The target is a bacterial DUF465 domain-containing protein.

Target sequence: MMRPEYDRLLTPGFRASVDQHTDPELLEEELHTLRQSLRSSQSGFDRQVLVTKMQYIHDRLAQLAADAGEEEA

Starting nanobody, numbered sequentially along the chain: EVQLVESGGGLVQPGGSLRLSCAASGVTFGDNAMGWFRQAPGKGREFVATHYIIEGDGRTNYADSVKGRFTISRDNAGNSVYLQMNSLRAEDTAVYYCLFTEFAETPGARNKYYWGQGTQVTVSS

Here is the predicted structure of the unmutated complex.
Amino acid sequence: MMRPEYDRLLTPGFRASVDQHTDPELLEEELHTLRQSLRSSQSGFDRQVLVTKMQYIHDRLAQLAADAGEEEA
Amino acid sequence: EVQLVESGGGLVQPGGSLRLSCAASGVTFGDNAMGWFRQAPGKGREFVATHYIIEGDGRTNYADSVKGRFTISRDNAGNSVYLQMNSLRAEDTAVYYCLFTEFAETPGARNKYYWGQGTQVTVSS
Repeated sequence: MMRPEYDRLLTPGFRASVDQHTDPELLEEELHTLRQSLRSSQSGFDRQVLVTKMQYIHDRLAQLAADAGEEEA
Repeated sequence: EVQLVESGGGLVQPGGSLRLSCAASGVTFGDNAMGWFRQAPGKGREFVATHYIIEGDGRTNYADSVKGRFTISRDNAGNSVYLQMNSLRAEDTAVYYCLFTEFAETPGARNKYYWGQGTQVTVSS
């Protein structure tokens, strides 16, 4: 483990919640909510946390899409 | 609609370098991510690296197995992403797939995920 910005900025509960999802629609709804929160945030730290959450969710969604494409293709 | 064209793959010896390119066409600007996954024979696709543009701010993430050896970069004015691969090892042998993620702008809409056809990287003596 080289740079644990995920450990530093994301709670274990958040990470476990995302890691356990297999339904992309629920994760995409959360991503929408985070993007709205980002638009209203003025704190640099709060913005960093929000963007890090969005990155984590996207990486999970991309992996789910990769897995689905392999089976459907 | 969106098309991705990967290039730069090939055969290289251990310790060598390659630079992959992926050009996206047909995209509209907004929050998005571009990145690379790879698939070795008999295995699933695995994450390699991602470059995110969120509210105009660029950020990157890497798989642990490639950090320090691979660098992802992005043409801010264009829709191209690059992967500089240094100190290549046999374990890096795989088909490398470019990913473009277009984040949905409205609630209830789905993100769009676009994959390239892949480019082969082979690391062998």

All structures and binding effects described here are computed rather than measured.

## Candidate 1: Arg59 and Tyr113

The starting nanobody serves as the reference. We change its Arg59 to Lys and Tyr113 to Ile. Arg59, in CDR2, rests against target Val51 and Gln55, while Tyr113, in CDR3, hydrogen-bonds to target Glu28 and covers Leu61 and Ala65.

Predicted binding is weaker. Lys59 trades target Gln55 for a salt bridge with Glu5. Ile113 touches target Leu61 and Ala62 but cannot hydrogen-bond to Glu28, and binder Arg110 loses its salt bridge to that glutamate. Poorer anchoring there may contribute.

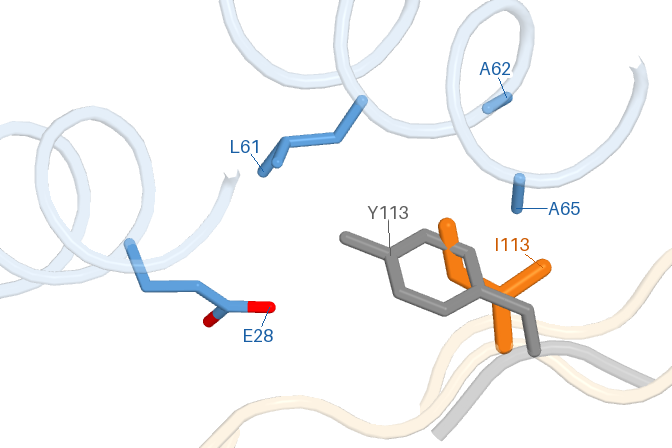
Tyr113 to Ile beside target Glu28, Leu61, Ala62 and Ala65, with the old side chain gray, the new one orange and the target blue. The close-ups each come from a single predicted structure, whose polar contacts are dashed; the discussion ignores those that don't recur across predictions.

## Candidate 2: Leu99 and Phe103

Two CDR3 residues change, Leu99 to Ile and Phe103 to Arg. The leucine only grazes target His58 and Ala62, whereas the phenylalanine lies against Leu31, Arg35 and His58.

This candidate is inferior by the score. Ile99 makes no lasting contact. Arg103 keeps target His58 but leaves Leu31 and brings a positive charge near Arg35, so repulsion and lost hydrophobic packing are plausible costs.

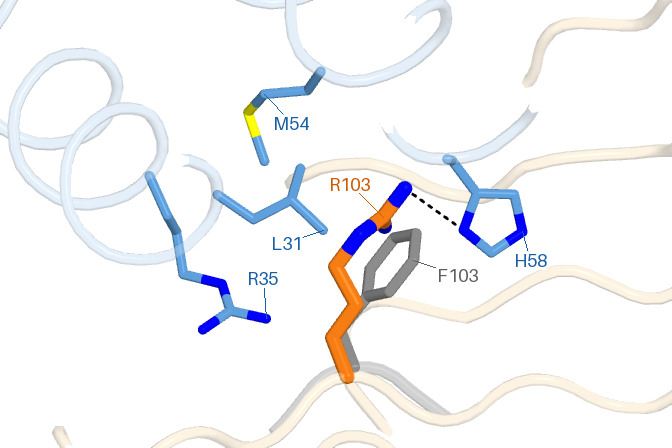
Phe103 to Arg among target Leu31, Arg35, Met54 and His58.

## Candidate 3: Thr106 and Tyr113

Here we make Thr106 to Ile and Tyr113 to Asp. Thr106 brushes target His32 from CDR3, and Tyr113 spans target Glu28, Leu61 and Ala65.

Predicted binding is far weaker, and no reliable complex emerges. In the reference arrangement, Asp113 would put a carboxylate near target Glu28 and uncover a nonpolar patch. That makes it the likelier cause, though Ile106 cannot be excluded.

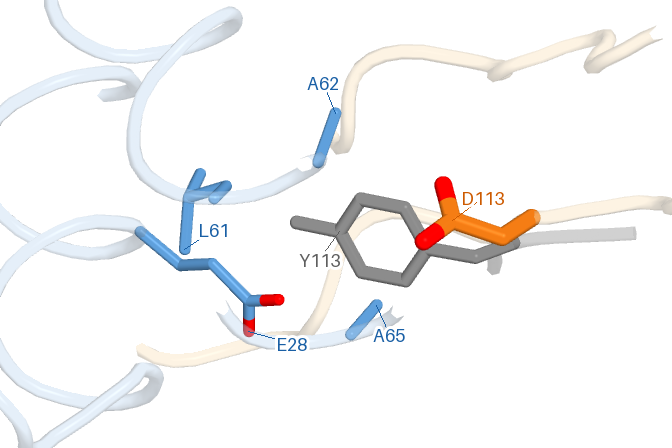
Tyr113 to Asp near target Glu28, Leu61, Ala62 and Ala65.

## Candidate 4: Tyr52 and Tyr113

The mutations are Tyr52 to Glu and Tyr113 to Val. Tyr52, in CDR2, leans on target Gln55 and His58 and hydrogen-bonds to Asp59. Tyr113 holds target Glu28, Leu61 and Ala65.

By the score the pair is greatly inferior, with no dependable placement on the target. Two aromatic contacts go at once. Glu52 probably also repels target Asp59, and valine is too short to bridge the surface that Tyr113 covers.

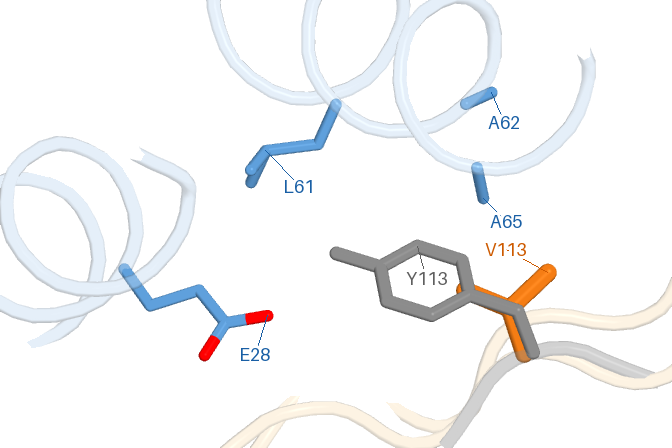
Tyr113 to Val, overlaid on the reference pose, with target Glu28, Leu61, Ala62 and Ala65.

## Candidate 5: Asp31 and Tyr52

We try Asp31 to Gln with Tyr52 to Pro. Asp31, in CDR1, forms a salt bridge with target Arg35, and Tyr52 meets target Gln55, His58 and Asp59.

Predicted binding is essentially unchanged, so the reference stays. Gln31 only skims target Arg35, and Pro52 retains just Gln55. Binder Thr50 now hydrogen-bonds to target Asp59, and binder Phe47 gains a backbone hydrogen bond to Gln63, which may compensate. Neither the Asp31 salt bridge nor the Tyr52 ring seems indispensable.

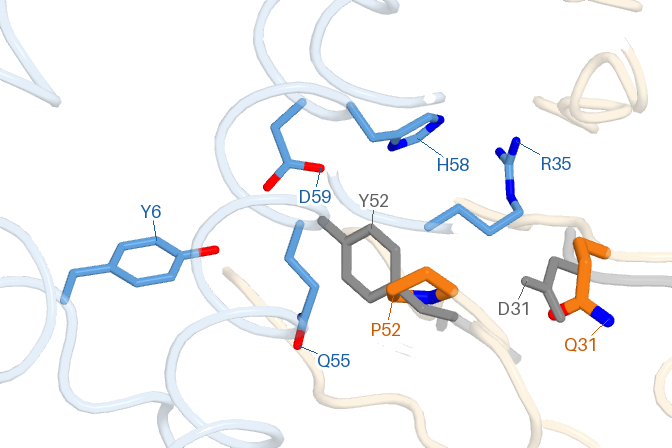
Tyr52 to Pro and Asp31 to Gln with target Tyr6, Arg35, Gln55, His58 and Asp59.

## Candidate 6: Tyr52 and Thr101

Tyr52 to Glu returns, now with Thr101 to Asp in CDR3. Both original residues touch target His58, with Thr101 hydrogen-bonding to it and Tyr52 to the neighboring Asp59.

The result is much weaker predicted binding and no trustworthy pose. Two new carboxylates would sit in the middle of the interface, near an acidic target residue. Since proline is tolerated at binder position 52, added charge is a better explanation than the missing ring.

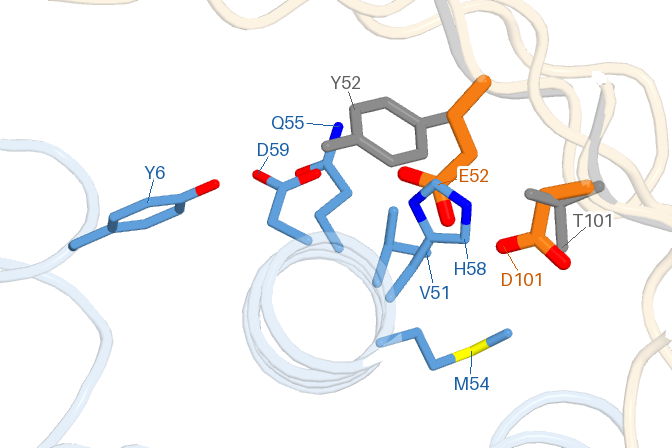
Tyr52 to Glu and Thr101 to Asp, overlaid on the reference pose, with target Tyr6, Val51, Met54, Gln55, His58 and Asp59.

## Candidate 7: Phe103 and Arg110

This candidate carries Phe103 to Trp and Arg110 to Asn, both in CDR3. Phe103 sits against target Leu31, Arg35 and His58, and Arg110 pairs with target Glu28.

It is level with the reference by the score. Trp103 preserves the phenylalanine's contacts and reaches target Met54, suggesting room for a larger ring. Asn110 still touches target Glu28 without the salt bridge, while binder Asn111 gains a hydrogen bond to it. Gains and losses may cancel.

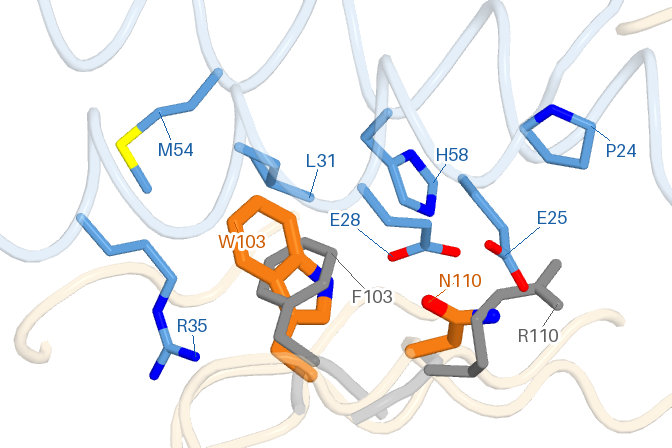
Phe103 to Trp and Arg110 to Asn with target Pro24, Glu25, Glu28, Leu31, Arg35, Met54 and His58.

## Candidate 8: Thr106 and Pro107

Next come Thr106 to His and Pro107 to Val, adjacent CDR3 residues that make only glancing contact with target His32.

Predicted binding stays about the same. His106 remains marginal and Val107 settles against target His32, while binder Gln39 loses its hydrogen bond to target Glu70. This stretch of the loop appears peripheral enough to accept different shapes.

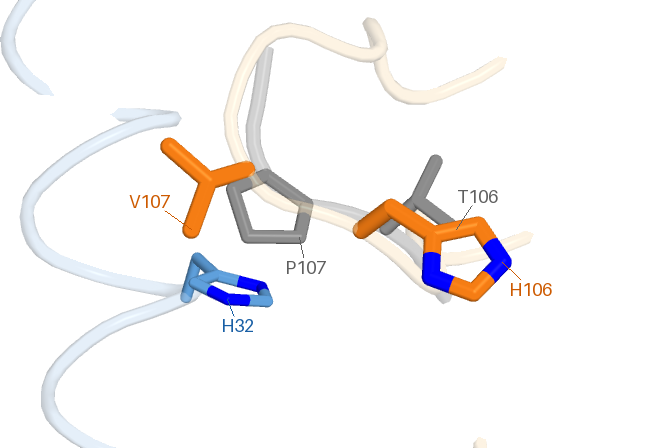
Pro107 to Val and Thr106 to His beside target His32.

## Candidate 9: Leu99 and Tyr113

We pair Leu99 to Ser with Tyr113 to Glu. Leu99 lies just within reach of target His58 and Ala62, and Tyr113 contacts target Glu28, Leu61 and Ala65.

The candidate is far inferior by the score and cannot be placed with confidence. Like aspartate, Glu113 would face target Glu28 with a like charge. Ser99 may also remove hydrophobic support from the base of CDR3.

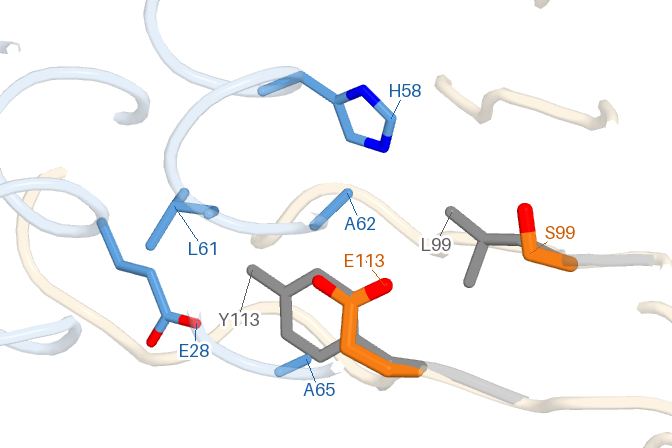
Tyr113 to Glu and Leu99 to Ser, overlaid on the reference pose, with target Glu28, His58, Leu61, Ala62 and Ala65.

## Candidate 10: Arg59 and Asn111

Now the changes are Arg59 to Pro and Asn111 to Lys. Binder Arg59 lies along target Val51 and Gln55, and Asn111, in CDR3, touches target Glu28.

Binding is predicted to be weaker. Both replacements keep those contacts, though Lys111 forms no salt bridge. Further away, hydrogen bonds from binder Gln39 to target Glu70 and from binder Asn61 to target Tyr6 disappear. Proline could strain the CDR2 strand, but the contacts give no clear explanation.

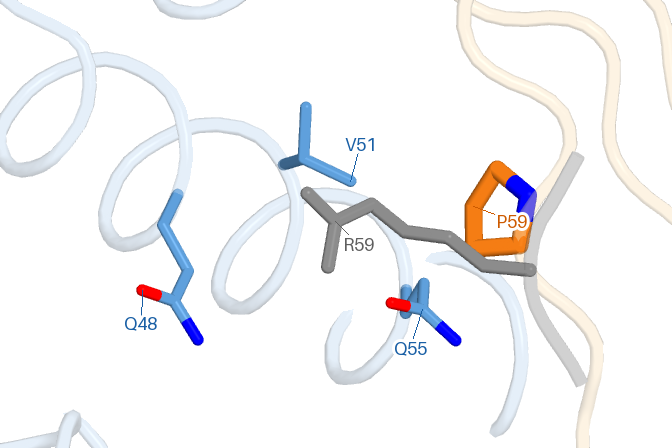
Arg59 to Pro near target Gln48, Val51 and Gln55.

## Candidate 11: Leu99 and Phe103

Leu99 to Arg is combined with Phe103 to Gln. Leu99 lightly touches target His58 and Ala62, and Phe103 covers target Leu31, Arg35 and His58.

Predicted binding is much weaker, with no credible bound arrangement. Two hydrophobic side chains become polar together. Arginine may be hard to accommodate at the base of CDR3, and glutamine probably packs less well against target Leu31 than either aromatic ring.

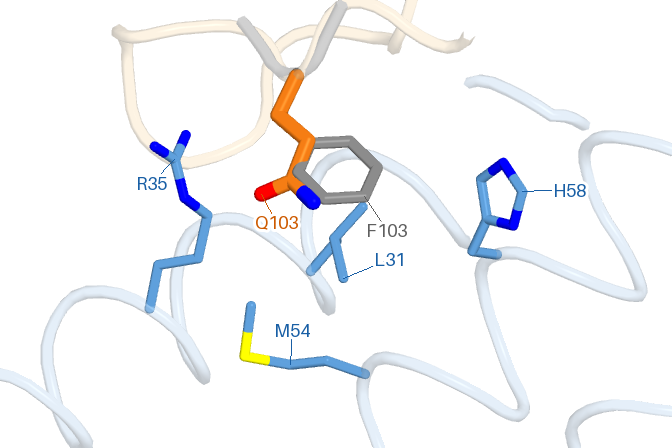
Phe103 to Gln, overlaid on the reference pose, with target Leu31, Arg35, Met54 and His58.

## Candidate 12: Gly108 and Tyr113

We introduce Gly108 to Lys and Tyr113 to Lys. The backbone of Gly108, in CDR3, hydrogen-bonds to target Glu29, while Tyr113 joins target Glu28 to the Leu61 and Ala65 patch.

Although the charges look complementary, the design is greatly inferior by the score and has no reliable pose. Lysine may be a poor substitute for a flat ring at binder position 113, and the loop may need glycine's backbone freedom at 108.

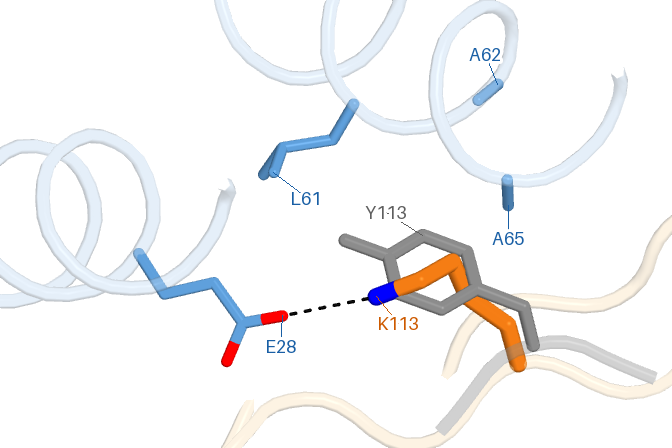
Tyr113 to Lys near target Glu28, Leu61, Ala62 and Ala65.

## Candidate 13: Tyr52 and Tyr113

This time we make Tyr52 to Phe and Tyr113 to His. The tyrosines hydrogen-bond to target Asp59 and Glu28, respectively, and their rings rest on nearby helical surface.

There is no appreciable change in predicted binding. Both hydrogen bonds go, but Phe52 stays on target Gln55 and His58, and His113 on Ala65. Histidine is the first replacement at binder position 113 to appear in a candidate that holds its ground, hinting that the ring matters more than the hydroxyl.

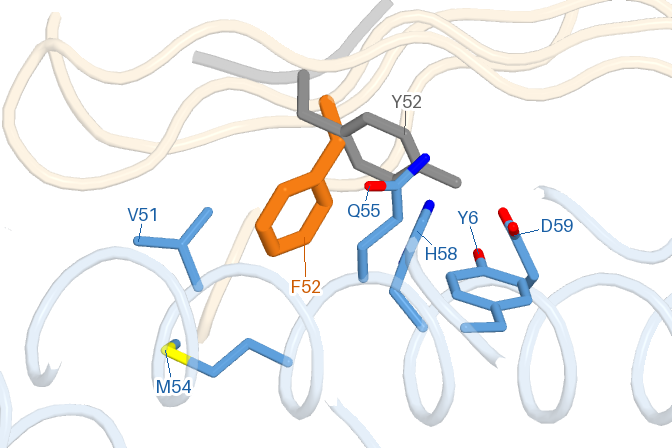
Tyr52 to Phe with target Tyr6, Val51, Met54, Gln55, His58 and Asp59.

## Candidate 14: Asp31 and Thr50

The mutations are Asp31 to Arg and Thr50 to Asp. Binder Asp31 pairs with target Arg35, and Thr50, in CDR2, sits at the fringe of target His58 and Asp59.

Predicted binding is weaker, and the nanobody docks differently. Arg31 now pairs with target Asp7, while Asp50 touches target Pro12 and hydrogen-bonds to the backbone of Gly13. In the original pose each mutation would face a like charge, which probably explains the move.

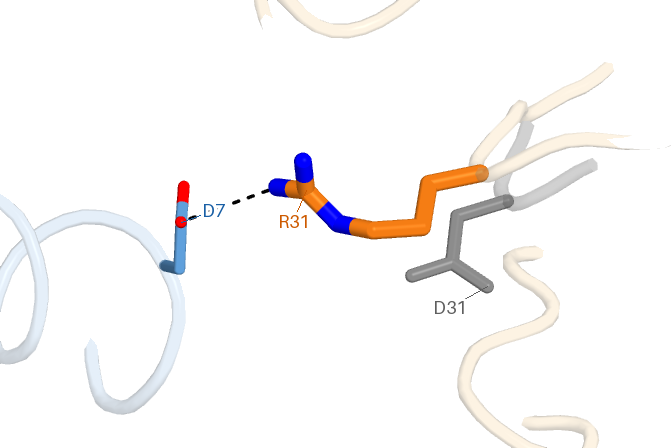
Asp31 to Arg near target Asp7, with the reference binder overlaid on the candidate's pose.

## Candidate 15: Tyr52 and Gly58

Within CDR2 we make Tyr52 to Phe and Gly58 to Tyr. Tyr52 contacts target Gln55, His58 and Asp59, whereas binder Gly58 has no persistent partner.

This design is superior by the score and becomes the reference, carrying both mutations forward. Phe52 touches target Val51 and Met54 as well as Gln55 and His58, and binder Thr50 takes over the hydrogen bond to Asp59. Tyr58 makes no lasting contact. Broader hydrophobic packing may help, but Phe52 brings no net gain in candidate 13, so it cannot take sole credit.

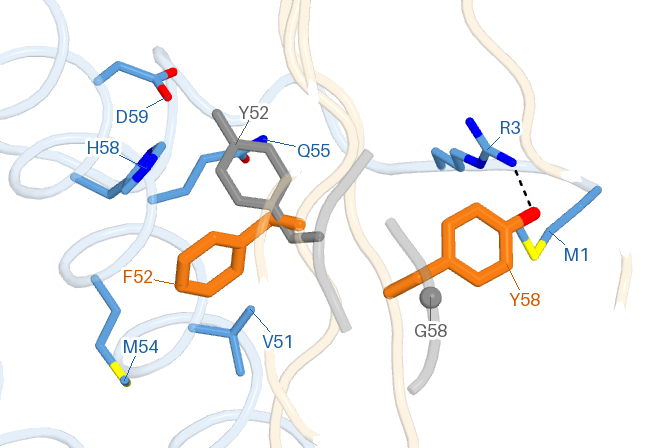
Tyr52 to Phe and Gly58 to Tyr with target Met1, Arg3, Val51, Met54, Gln55, His58 and Asp59.

## Candidate 16: Ile54 and Leu99

On the new reference we test Ile54 to Leu and Leu99 to Asp. Ile54, in CDR2, nestles among target Arg35, Leu38, Val51 and Met54, and Leu99 grazes target His58 and Ala62.

Predicted binding is far weaker, and the pose becomes uncertain. Leucine could fit less well than isoleucine, but partly burying a charge at binder position 99 seems the larger disturbance. Every candidate altering Leu99 has lost ground, though always with a second mutation.

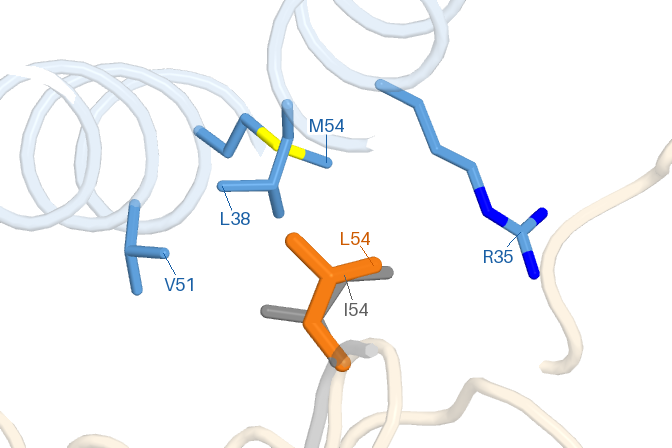
Ile54 to Leu, overlaid on the reference pose, with target Arg35, Leu38, Val51 and Met54.

## Candidate 17: Gly30 and Gly56

We change Gly30 to Ser in CDR1 and Gly56 to Asn in CDR2. Neither glycine is in steady contact with the target.

Predicted binding is stronger, and the reference now includes both mutations. The new side chains make no lasting target contacts either. Elsewhere, binder Arg45, Arg59 and Arg110 gain packing against target Glu70, Gln55 and Glu25, respectively, while binder Phe52 leaves target Val51. Reduced loop flexibility might be responsible, but the contacts do not establish a cause.

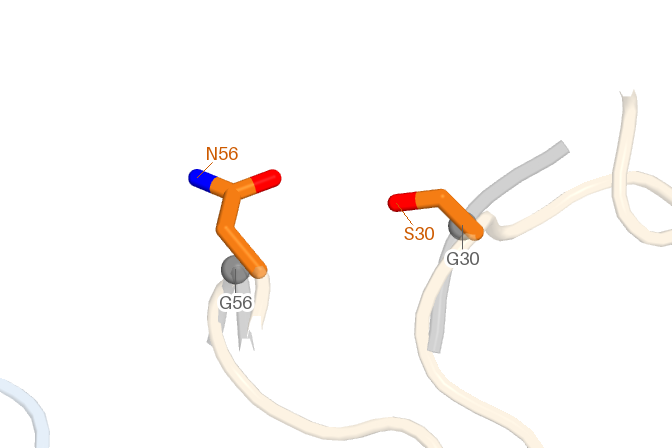
Gly30 to Ser and Gly56 to Asn, with no target residue near enough to draw.

## Candidate 18: Pro107 and Tyr113

Here the pair is Pro107 to Arg and Tyr113 to His. Pro107 now rests on target His32, and Tyr113 still engages target Glu28, Leu61 and Ala65.

The candidate is inferior by the score. Arg107 keeps target His32 and adds a salt bridge to Glu29. His113 touches target Ala62 and Ala65 but gives up Glu28 and Leu61, and binder Arg45 loses its hold on target Glu70. Histidine is tolerated in candidate 13, so the cost may lie with Arg107 or with this combination.

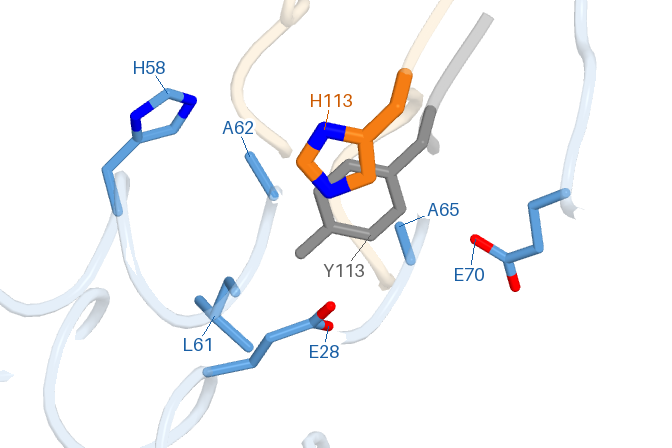
Tyr113 to His with target Glu28, His58, Leu61, Ala62, Ala65 and Glu70.

## The resulting design

Candidate 17 is the best overall, combining Gly30 to Ser, Tyr52 to Phe, Gly56 to Asn and Gly58 to Tyr. Its predicted binding is far stronger than that of the starting nanobody, and its interface is modelled with confidence.

Final sequence: EVQLVESGGGLVQPGGSLRLSCAASGVTFSDNAMGWFRQAPGKGREFVATHFIIENDYRTNYADSVKGRFTISRDNAGNSVYLQMNSLRAEDTAVYYCLFTEFAETPGARNKYYWGQGTQVTVSS

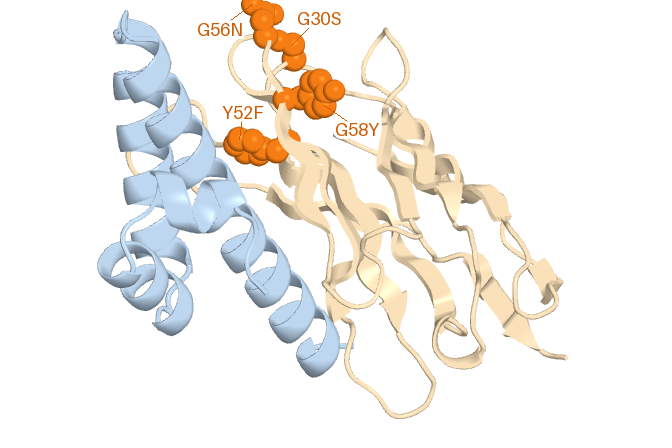
The whole final complex, with the target pale blue, the binder pale orange and side chains that differ from the start as orange spheres.

## What the predictions favor

The predictions favor hydrophobic cover across the target's helices. Binder Phe52 lies on target Met54, Gln55 and His58, Ile54 on Leu38, Val51 and Met54, and an aromatic residue at 103 on Leu31 and His58. Tyrosine looks the safest choice at binder position 113, covering target Leu61 and Ala65 while hydrogen-bonding to Glu28. Binder Leu99 is worth keeping, and framework Phe37 and Trp115 extend the cover to target Ala66.

Small polar side chains suit the center, where binder Thr50 and Thr101 hydrogen-bond to target Asp59 and His58. Around it, binder Asp31, Glu55 and Glu105 meet target Arg35 and Arg39, and binder Arg110 meets target Glu25 and Glu28, although the Asp31 and Arg110 salt bridges appear replaceable. Loop glycines that make no target contact are also worth varying.

The predictions argue against acidic residues facing target Glu28 or Asp59, basic residues facing target Arg35, and polar or charged replacements for binder Leu99 and Phe103. Because the mutations come in pairs, these preferences remain inferences about individual positions.